# Reshaping a nanobody against a YCII-related domain

A helix-borne tryptophan, broad and aromatic, stood out at the binding site on our target, a YCII-related domain-containing protein from the Parcubacteria group. Nearby lay methionines and a glycine-rich loop.

The target sequence: MKKYFVLYKASPEQFKKWMSTSKEEQQKGMEAWNAWIEKHKADIVDGGTPLSKVKQVTTKGVTDIHNDIGGYMIVQAESHEAAAKLMQDSPHFSDMEGADAGTIEVMEMPEWPTQ

The starting nanobody: QVQLQESGGGLVMTGGSLRLSCAVSGRTITLKLMAWFRQAPGKEREFVSGMNLGSGSTYSADSVKDRFTISRDKTKNTVYLQMNSLKPEDTAVYYCAAAIMMPFSGSTPPASYVYWGQGTQVTVSS

Predicted complex (target, then binder):
Amino acid sequence: MKKYFVLYKASPEQFKKWMSTSKEEQQKGMEAWNAWIEKHKADIVDGGTPLSKVKQVTTKGVTDIHNDIGGYMIVQAESHEAAAKLMQDSPHFSDMEGADAGTIEVMEMPEWPTQ
Amino acid sequence: QVQLQESGGGLVMTGGSLRLSCAVSGRTITLKLMAWFRQAPGKEREFVSGMNLGSGSTYSADSVKDRFTISRDKTKNTVYLQMNSLKPEDTAVYYCAAAIMMPFSGSTPPASYVYWGQGTQVTVSS
């Protein structure tokens, strides 16, 4: 099976809103993530970590920025479409509500060498 | 699948020591946390000691922090719990557990761990 890199995305404002919810709401969010992980653990290569604080590096230097990435995961699947379908019931969509709900990007990790 | 196998339990006198081992086998999956839990008869499973496998940082429940030490041997894919100065109240089944996602908070409830060993009995007699 091939590996796919998964990025959990939302606006910085949506992540900030989630971080400001009650402890009870955050606990319910964690329970949903734990349940999703248990359901799909055979497909997970790396369950990821929350991501925050971003430094952007260019030829001009290093600056602090905000971007729209809040976490990652690596999964395995029979196809790119199958990997994407795994994410359709993700708790990320329930965590990130509002005008622009959060999104998930699923990218193929080519085997070395690529053909 | 990841499999966890505990060993090293047994009968020991009050004040004695035991070292538990948790061997990790199966498919290569990145583990984030490993922890020991215990459960005495009629009681809820409780956290004992844990390790962040990325940083190597460890932490233990207040009731055991001066007596129990978690450690690992990366070359053997094994995590240990060194238990010193054992007391009758340490009598329990001890479980090794692993998490594959970092939690959002410092909480380490059993639900965050998706792989569990079968348990090893520790009995501390007077």

The structures and every shift in binding came from computation, and no experiment checked them. Numbering runs sequentially along each chain, without an antibody scheme.

At the outset, the binder's CDR1 met the target's loop around Asp46, while CDR3 ran along that loop and reached the helices carrying Trp18 and Trp33. Each candidate mutated the binder and was compared with the parent sequence, the best design up to that point.

## Ile29→Val/Leu33→Glu/Pro103→Ser

In CDR1, Ile29 rested on target Val45 and Leu33 had no lasting contact; in CDR3, Pro103 lay against target Met30. Replacing all three was predicted to be neutral, so the parent stayed. Val29 added target Ile44, Glu33 found no partner, and Ser103 only grazed Met30. Binder Met102 lost its backbone hydrogen bond to target Gly48, so gains and losses may have cancelled.

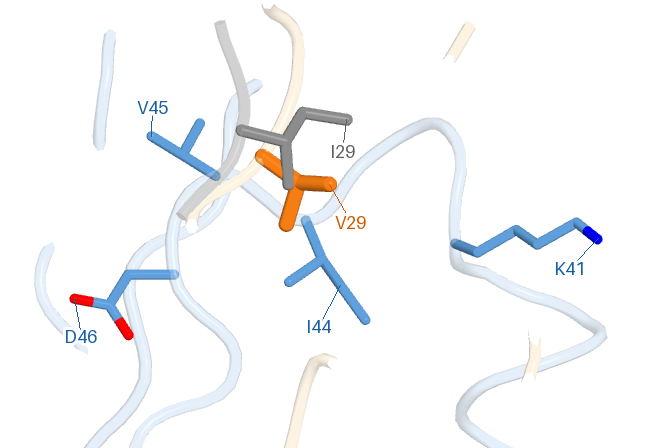
Ile29→Val near target Ile44 and Val45, with the old side chain gray, the new one orange and target residues blue. The close-ups each come from a single predicted structure, whose polar contacts are dashed; the text goes by what most predictions agree on, which may be fewer bonds.

## Thr30→Tyr/Pro103→Phe

Thr30, in CDR1, shared a backbone hydrogen bond with target Val45 and leaned on Asp46, while Pro103 met target Met30. The doubly aromatic candidate underperformed in silico. Phe103 reached target Trp33, but Tyr30 lost the hydrogen bond, which the extra packing perhaps could not repay.

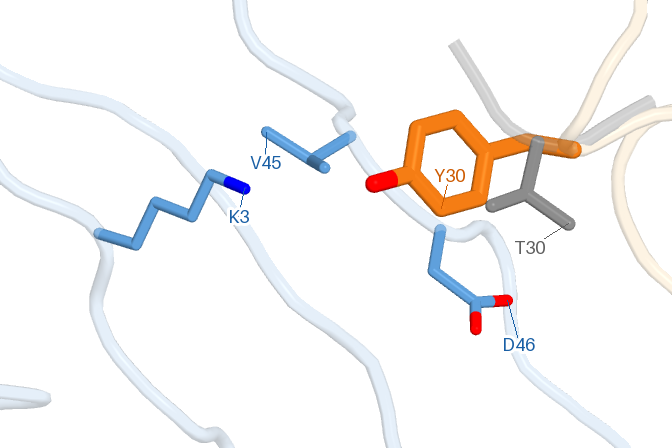
Thr30→Tyr beside target Val45 and Asp46.

## Met102→Val

Met102, in CDR3, bonded backbone to backbone with target Gly48 and touched Thr49. Valine was predicted to be deleterious. It kept both contacts and added target Pro50, but binder Phe104 left target Met30 and binder Val114 left target Ile37. A branched side chain may have nudged the loop.

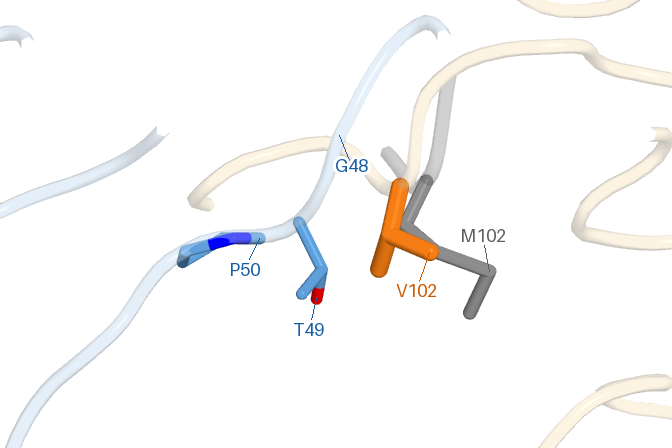
Met102→Val with target Gly48, Thr49 and Pro50.

## Ser112→Thr

Ser112, further along CDR3, brushed target Met30 and Asn34. Threonine outperformed it in silico and entered the parent sequence. Thr112 merely brushed Asn34, so contacts did not explain the gain; its extra methyl may have steadied the loop.

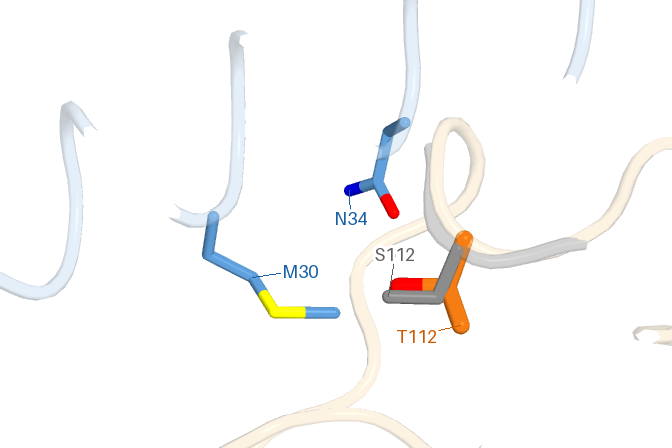
Ser112→Thr near target Met30 and Asn34.

## Ala111→Leu

Next door, Ala111 just reached target Asn34. With leucine, the model found binding less likely. Leu111 met target Glu31 and its backbone hydrogen-bonded to Asn34, but binder Phe104 and Val114 lost target Met30 and Glu38, respectively. This version of the loop perhaps accommodated the bulk poorly.

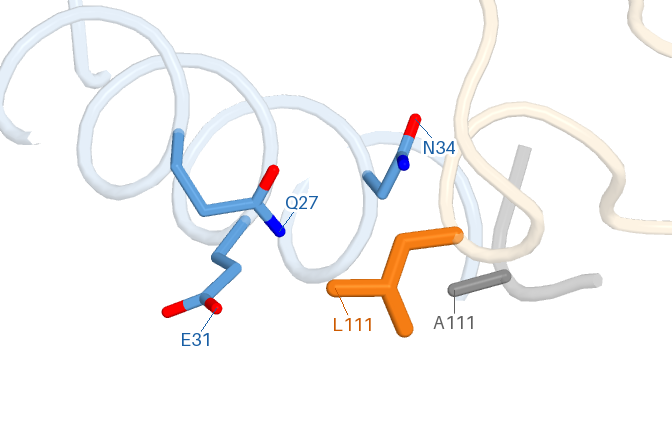
Ala111→Leu facing target Gln27, Glu31 and Asn34.

## Pro103→Glu/Phe104→Met

In this parent, Pro103 skimmed target Met30 and Pro50, while Phe104 nestled among target Trp18, Met30, Trp33 and Pro50. The pair of mutations was predicted to be strongly deleterious. Met104 retained only Trp18 and Pro50, and Glu103 lay against Met30. Losing the ring and bringing charge to a greasy patch could each have contributed.

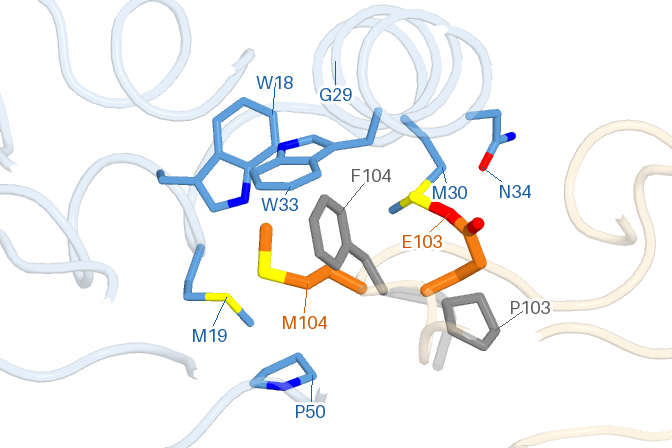
Pro103→Glu/Phe104→Met among target Trp18, Met30, Trp33 and Pro50.

## Leu33→Asn/Pro109→Ser/Ala111→Leu

Neither Leu33 nor CDR3's Pro109 had a steady partner, and Ala111 grazed target Asn34. This candidate underperformed in silico. Ser109 brushed target Met30, Leu111 covered Met30 and Glu31 and bonded to Asn34, and Asn33 made no lasting contact. Those added contacts offered no explanation for the decline.

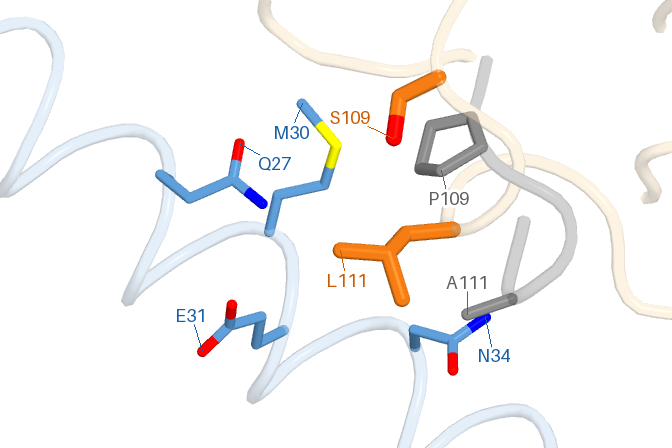
Pro109→Ser/Ala111→Leu near target Met30, Glu31 and Asn34.

## Lys32→Trp/Pro103→Ile/Phe104→Trp

Lys32, in CDR1, formed a salt bridge with target Asp46, hydrogen-bonded to Tyr72 and touched Gly48. Pro103 and Phe104 faced the target's hydrophobic patch around Met30. The triple mutant was far less likely to bind, by the model, which could not place it reliably. Losing lysine's charge was a plausible cause, though no mutation was isolated.

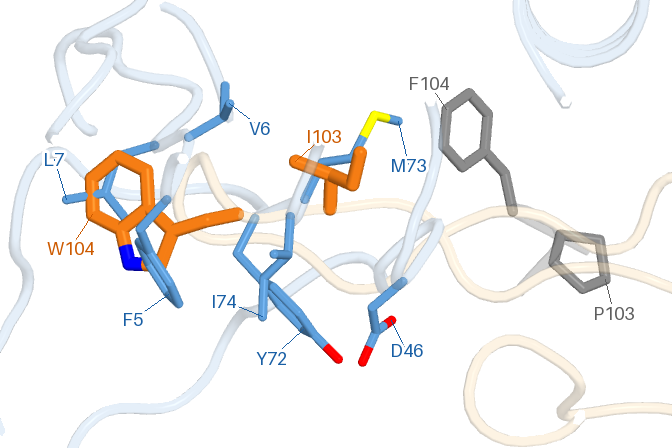
Pro103→Ile/Phe104→Trp laid onto the parent's pose, with target residues including Asp46, Tyr72 and Met73.

## Leu53→Trp

Leu53, in CDR2, had no regular contact with the target. Tryptophan there was predicted to be deleterious. It found no partner either, while binder Thr30 lost its hold on target Val45 and Asp46, suggesting that the large ring disturbed CDR1 indirectly.

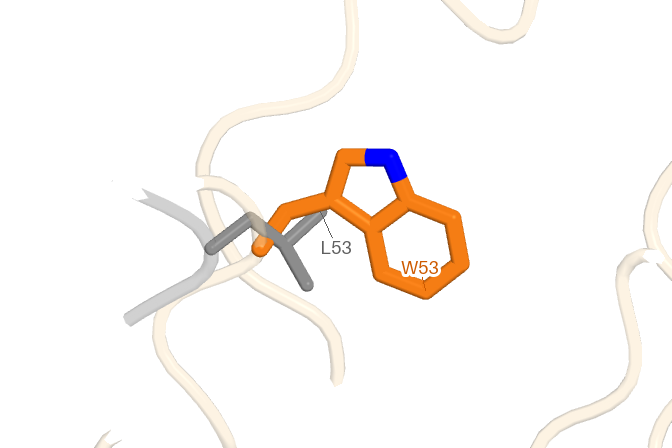
Leu53→Trp, with no target residue close enough to draw.

## Met102→Val with Thr112 present

Met102 still held target Gly48 and Thr49 when valine was tried in this parent. The candidate underperformed in silico. As before, Val102 added target Pro50 while binder Val114 lost target Ile37, and this time Glu38 too, again suggesting a shifted loop.

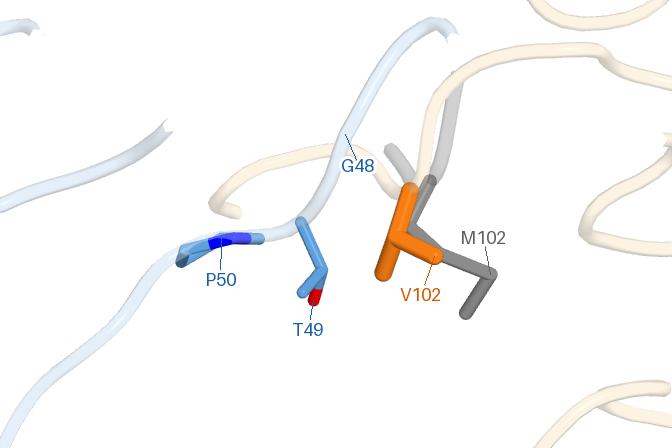
Met102→Val against target Gly48, Thr49 and Pro50.

## Met101→Asp

Met101, in CDR3, lay among target Trp33, Ile37 and Gly47. Aspartate made binding far less likely, by the model, and no trustworthy arrangement emerged. A short, charged side chain would probably give up that hydrophobic packing and be costly to bury.

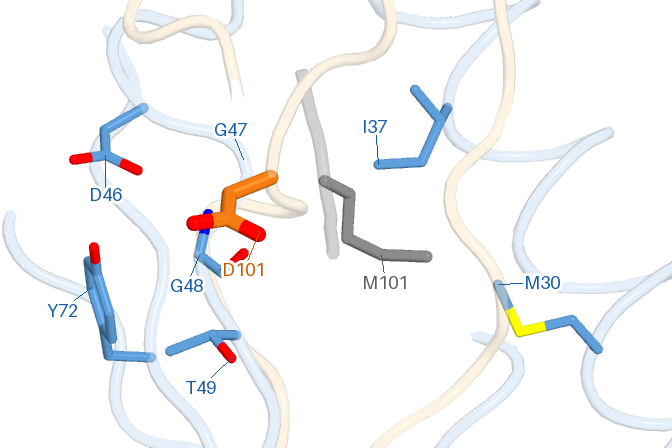
Met101→Asp laid onto the parent's pose, near target Ile37, Gly47 and Gly48.

## Phe104→Val/Val114→Ala/Tyr115→Leu

Phe104 occupied the patch between target Trp18 and Trp33. Late in CDR3, Val114 touched target Ile37, Glu38 and Lys41, bonding to the last through its backbone, and Tyr115 leaned on Lys41. Shrinking all three was predicted to be deleterious. Val104 exchanged target Met30 and Trp33 for Met19, Ala114 touched only target Asn34, and Leu115 scarcely reached Lys41. Binder Ile100 also lost its backbone bond to target Gly47, so the loosening seemed to spread.

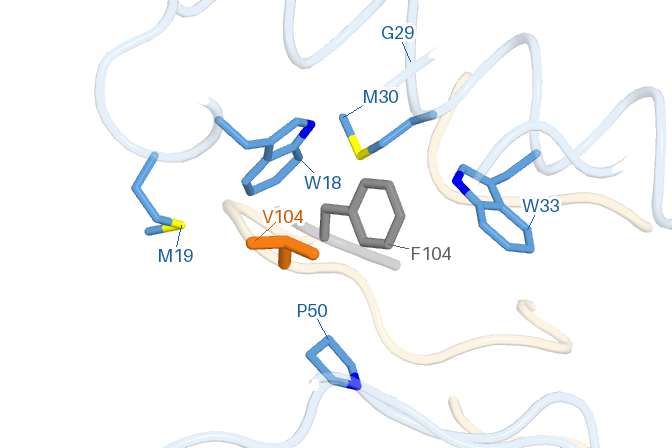
Phe104→Val among target Trp18, Met19, Trp33 and Pro50.

## Phe104→Ile

Here only Phe104 changed, with its contacts to target Trp18, Met30, Trp33 and Pro50 at stake. Isoleucine underperformed in silico. It kept just Trp18, suggesting that hydrophobicity was insufficient without a ring's breadth.

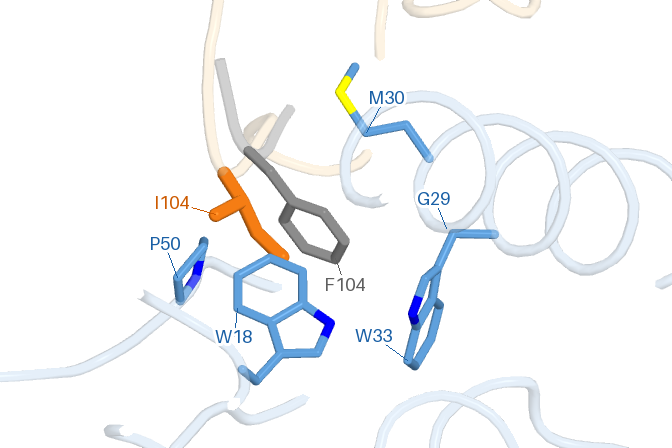
Phe104→Ile with target Trp18, Met30, Trp33 and Pro50.

## Met102→Val/Thr112→Ala

Met102 held target Gly48 and Thr49, and Thr112 grazed target Asn34. Together these mutations were predicted to be strongly deleterious. Val102 again added target Pro50, and Ala112 still grazed Asn34. The decline exceeded that with valine alone, supporting a role for Thr112, perhaps in loop shape.

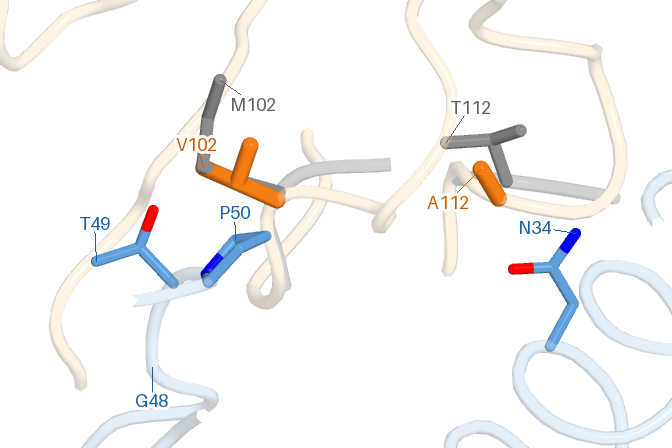
Met102→Val/Thr112→Ala near target Asn34, Gly48, Thr49 and Pro50.

## Pro109→Ser/Ala111→Leu

Pro109 lacked a steady partner, and Ala111 lightly touched target Asn34. This pair outperformed the parent in silico and was carried forward. Ser109 settled on target Met30, and Leu111 spanned Met30, Glu31 and Asn34, with a backbone bond to Asn34, although binder Phe104 lost target Met30 and Trp33.

Since leucine alone had been unfavorable, removing the proline may have freed the loop to seat it. The earlier candidate with this pair differed only by Leu33→Asn, implicating that mutation in its decline, possibly through the nanobody's own packing.

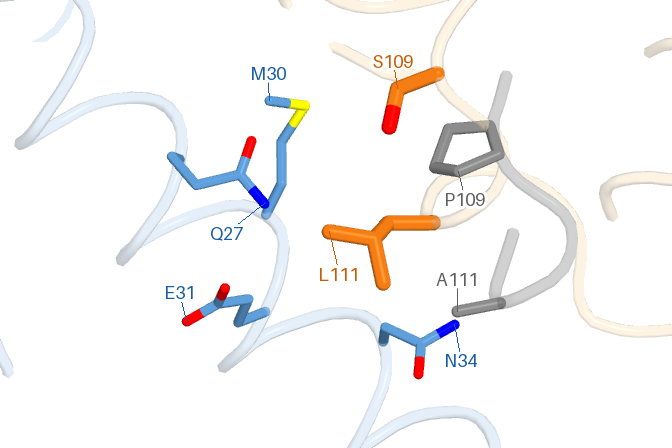
Pro109→Ser/Ala111→Leu against target Met30, Glu31 and Asn34.

## Asn52→Ser

Asn52, in CDR2, made no persistent target contact. Serine was predicted to be neutral, and the parent was retained. Ser52 also stayed clear, as one might expect of a mild polar swap outside the interface.

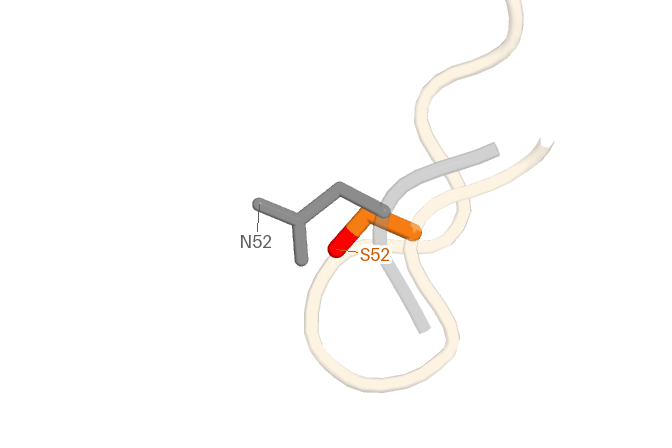
Asn52→Ser, with no target residue within drawing range.

## Leu111→Arg

Leu111 covered target Met30, Glu31 and Asn34 and hydrogen-bonded to the last. By the model, the arginine candidate was less likely to bind. Arg111 only skimmed Glu31 and Asn34, losing the bond and forming no salt bridge. Nonpolar packing apparently mattered more here than opposite charge.

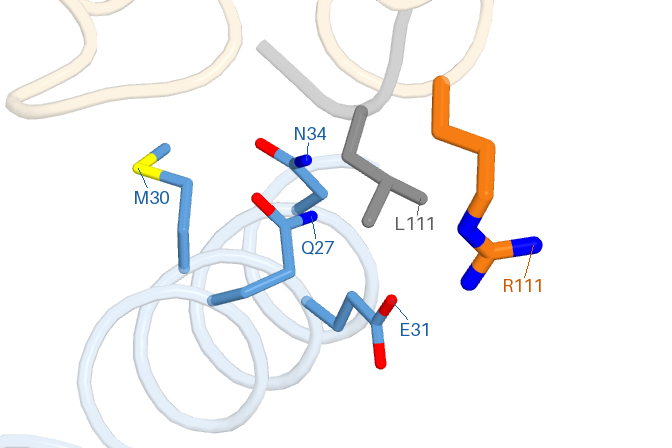
Leu111→Arg facing target Met30, Glu31 and Asn34.

## Met102→Val/Phe104→Trp/Ser105→Val

Met102 held target Gly48 and Thr49, Phe104 now rested on target Met19 and Pro50, and Ser105 brushed target Gln26 and Met30. This CDR3 combination was predicted to be beneficial and became the parent sequence.

Val102 kept its contacts and added Pro50. Trp104 lay against target Trp18, Pro50 and Gly70 and hydrogen-bonded to the Gly70 backbone, something phenylalanine's ring cannot do. Val105 met target Trp18, Met19 and Gln26. Fuller coverage of this patch probably helped, but no single mutation could be credited: Val102 alone had been unfavorable, and Trp104 had appeared in a much poorer candidate.

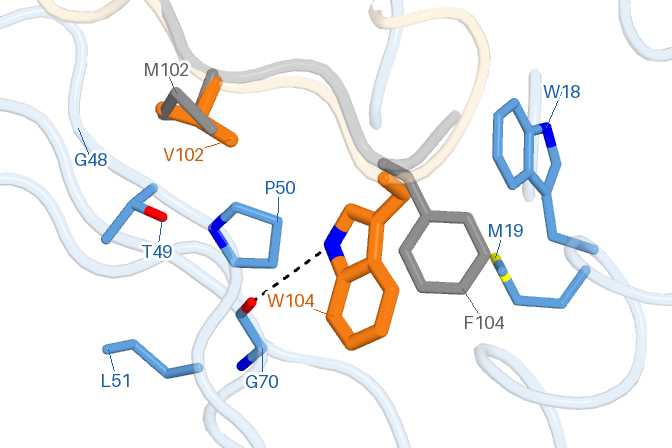
Met102→Val/Phe104→Trp with target Trp18, Thr49, Pro50 and Gly70.

## What this target wants from a binder

That candidate was the best overall, far outperforming the start in silico with a confidently modelled interface. It carried Met102→Val/Phe104→Trp/Ser105→Val/Pro109→Ser/Ala111→Leu/Ser112→Thr.

The final sequence: QVQLQESGGGLVMTGGSLRLSCAVSGRTITLKLMAWFRQAPGKEREFVSGMNLGSGSTYSADSVKDRFTISRDKTKNTVYLQMNSLKPEDTAVYYCAAAIMVPWVGSTSPLTYVYWGQGTQVTVSS

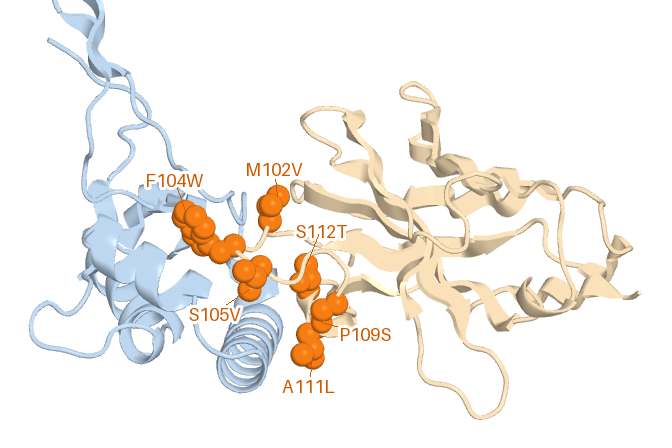
The final complex, with the target pale blue, the binder pale orange and side chains that differ from the start as orange spheres.

The predictions favored a binder that paired its backbone with the target's loop: positions 30, 100 and 102 with target Val45, Gly47 and Gly48. The best design also retained Lys32 opposite target Asp46, and Val114 and Tyr115 against target Lys41.

On the target's helices, they favored hydrophobic coverage. That meant methionine at binder position 101 against target Trp33 and Ile37, and a large aromatic at 104 near target Trp18, best as tryptophan accompanied by valines at 102 and 105. Leucine at 111 suited target Met30 and Asn34 when paired with serine at 109, and threonine was preferred at 112.

The changes to avoid, by these predictions, were aspartate at 101, arginine at 111, smaller aliphatic residues at 104, tryptophan at 53 and asparagine at 33. Val102 and Leu111 were each unfavorable alone yet belonged to the best design, so the predictions favored choosing CDR3 residues together.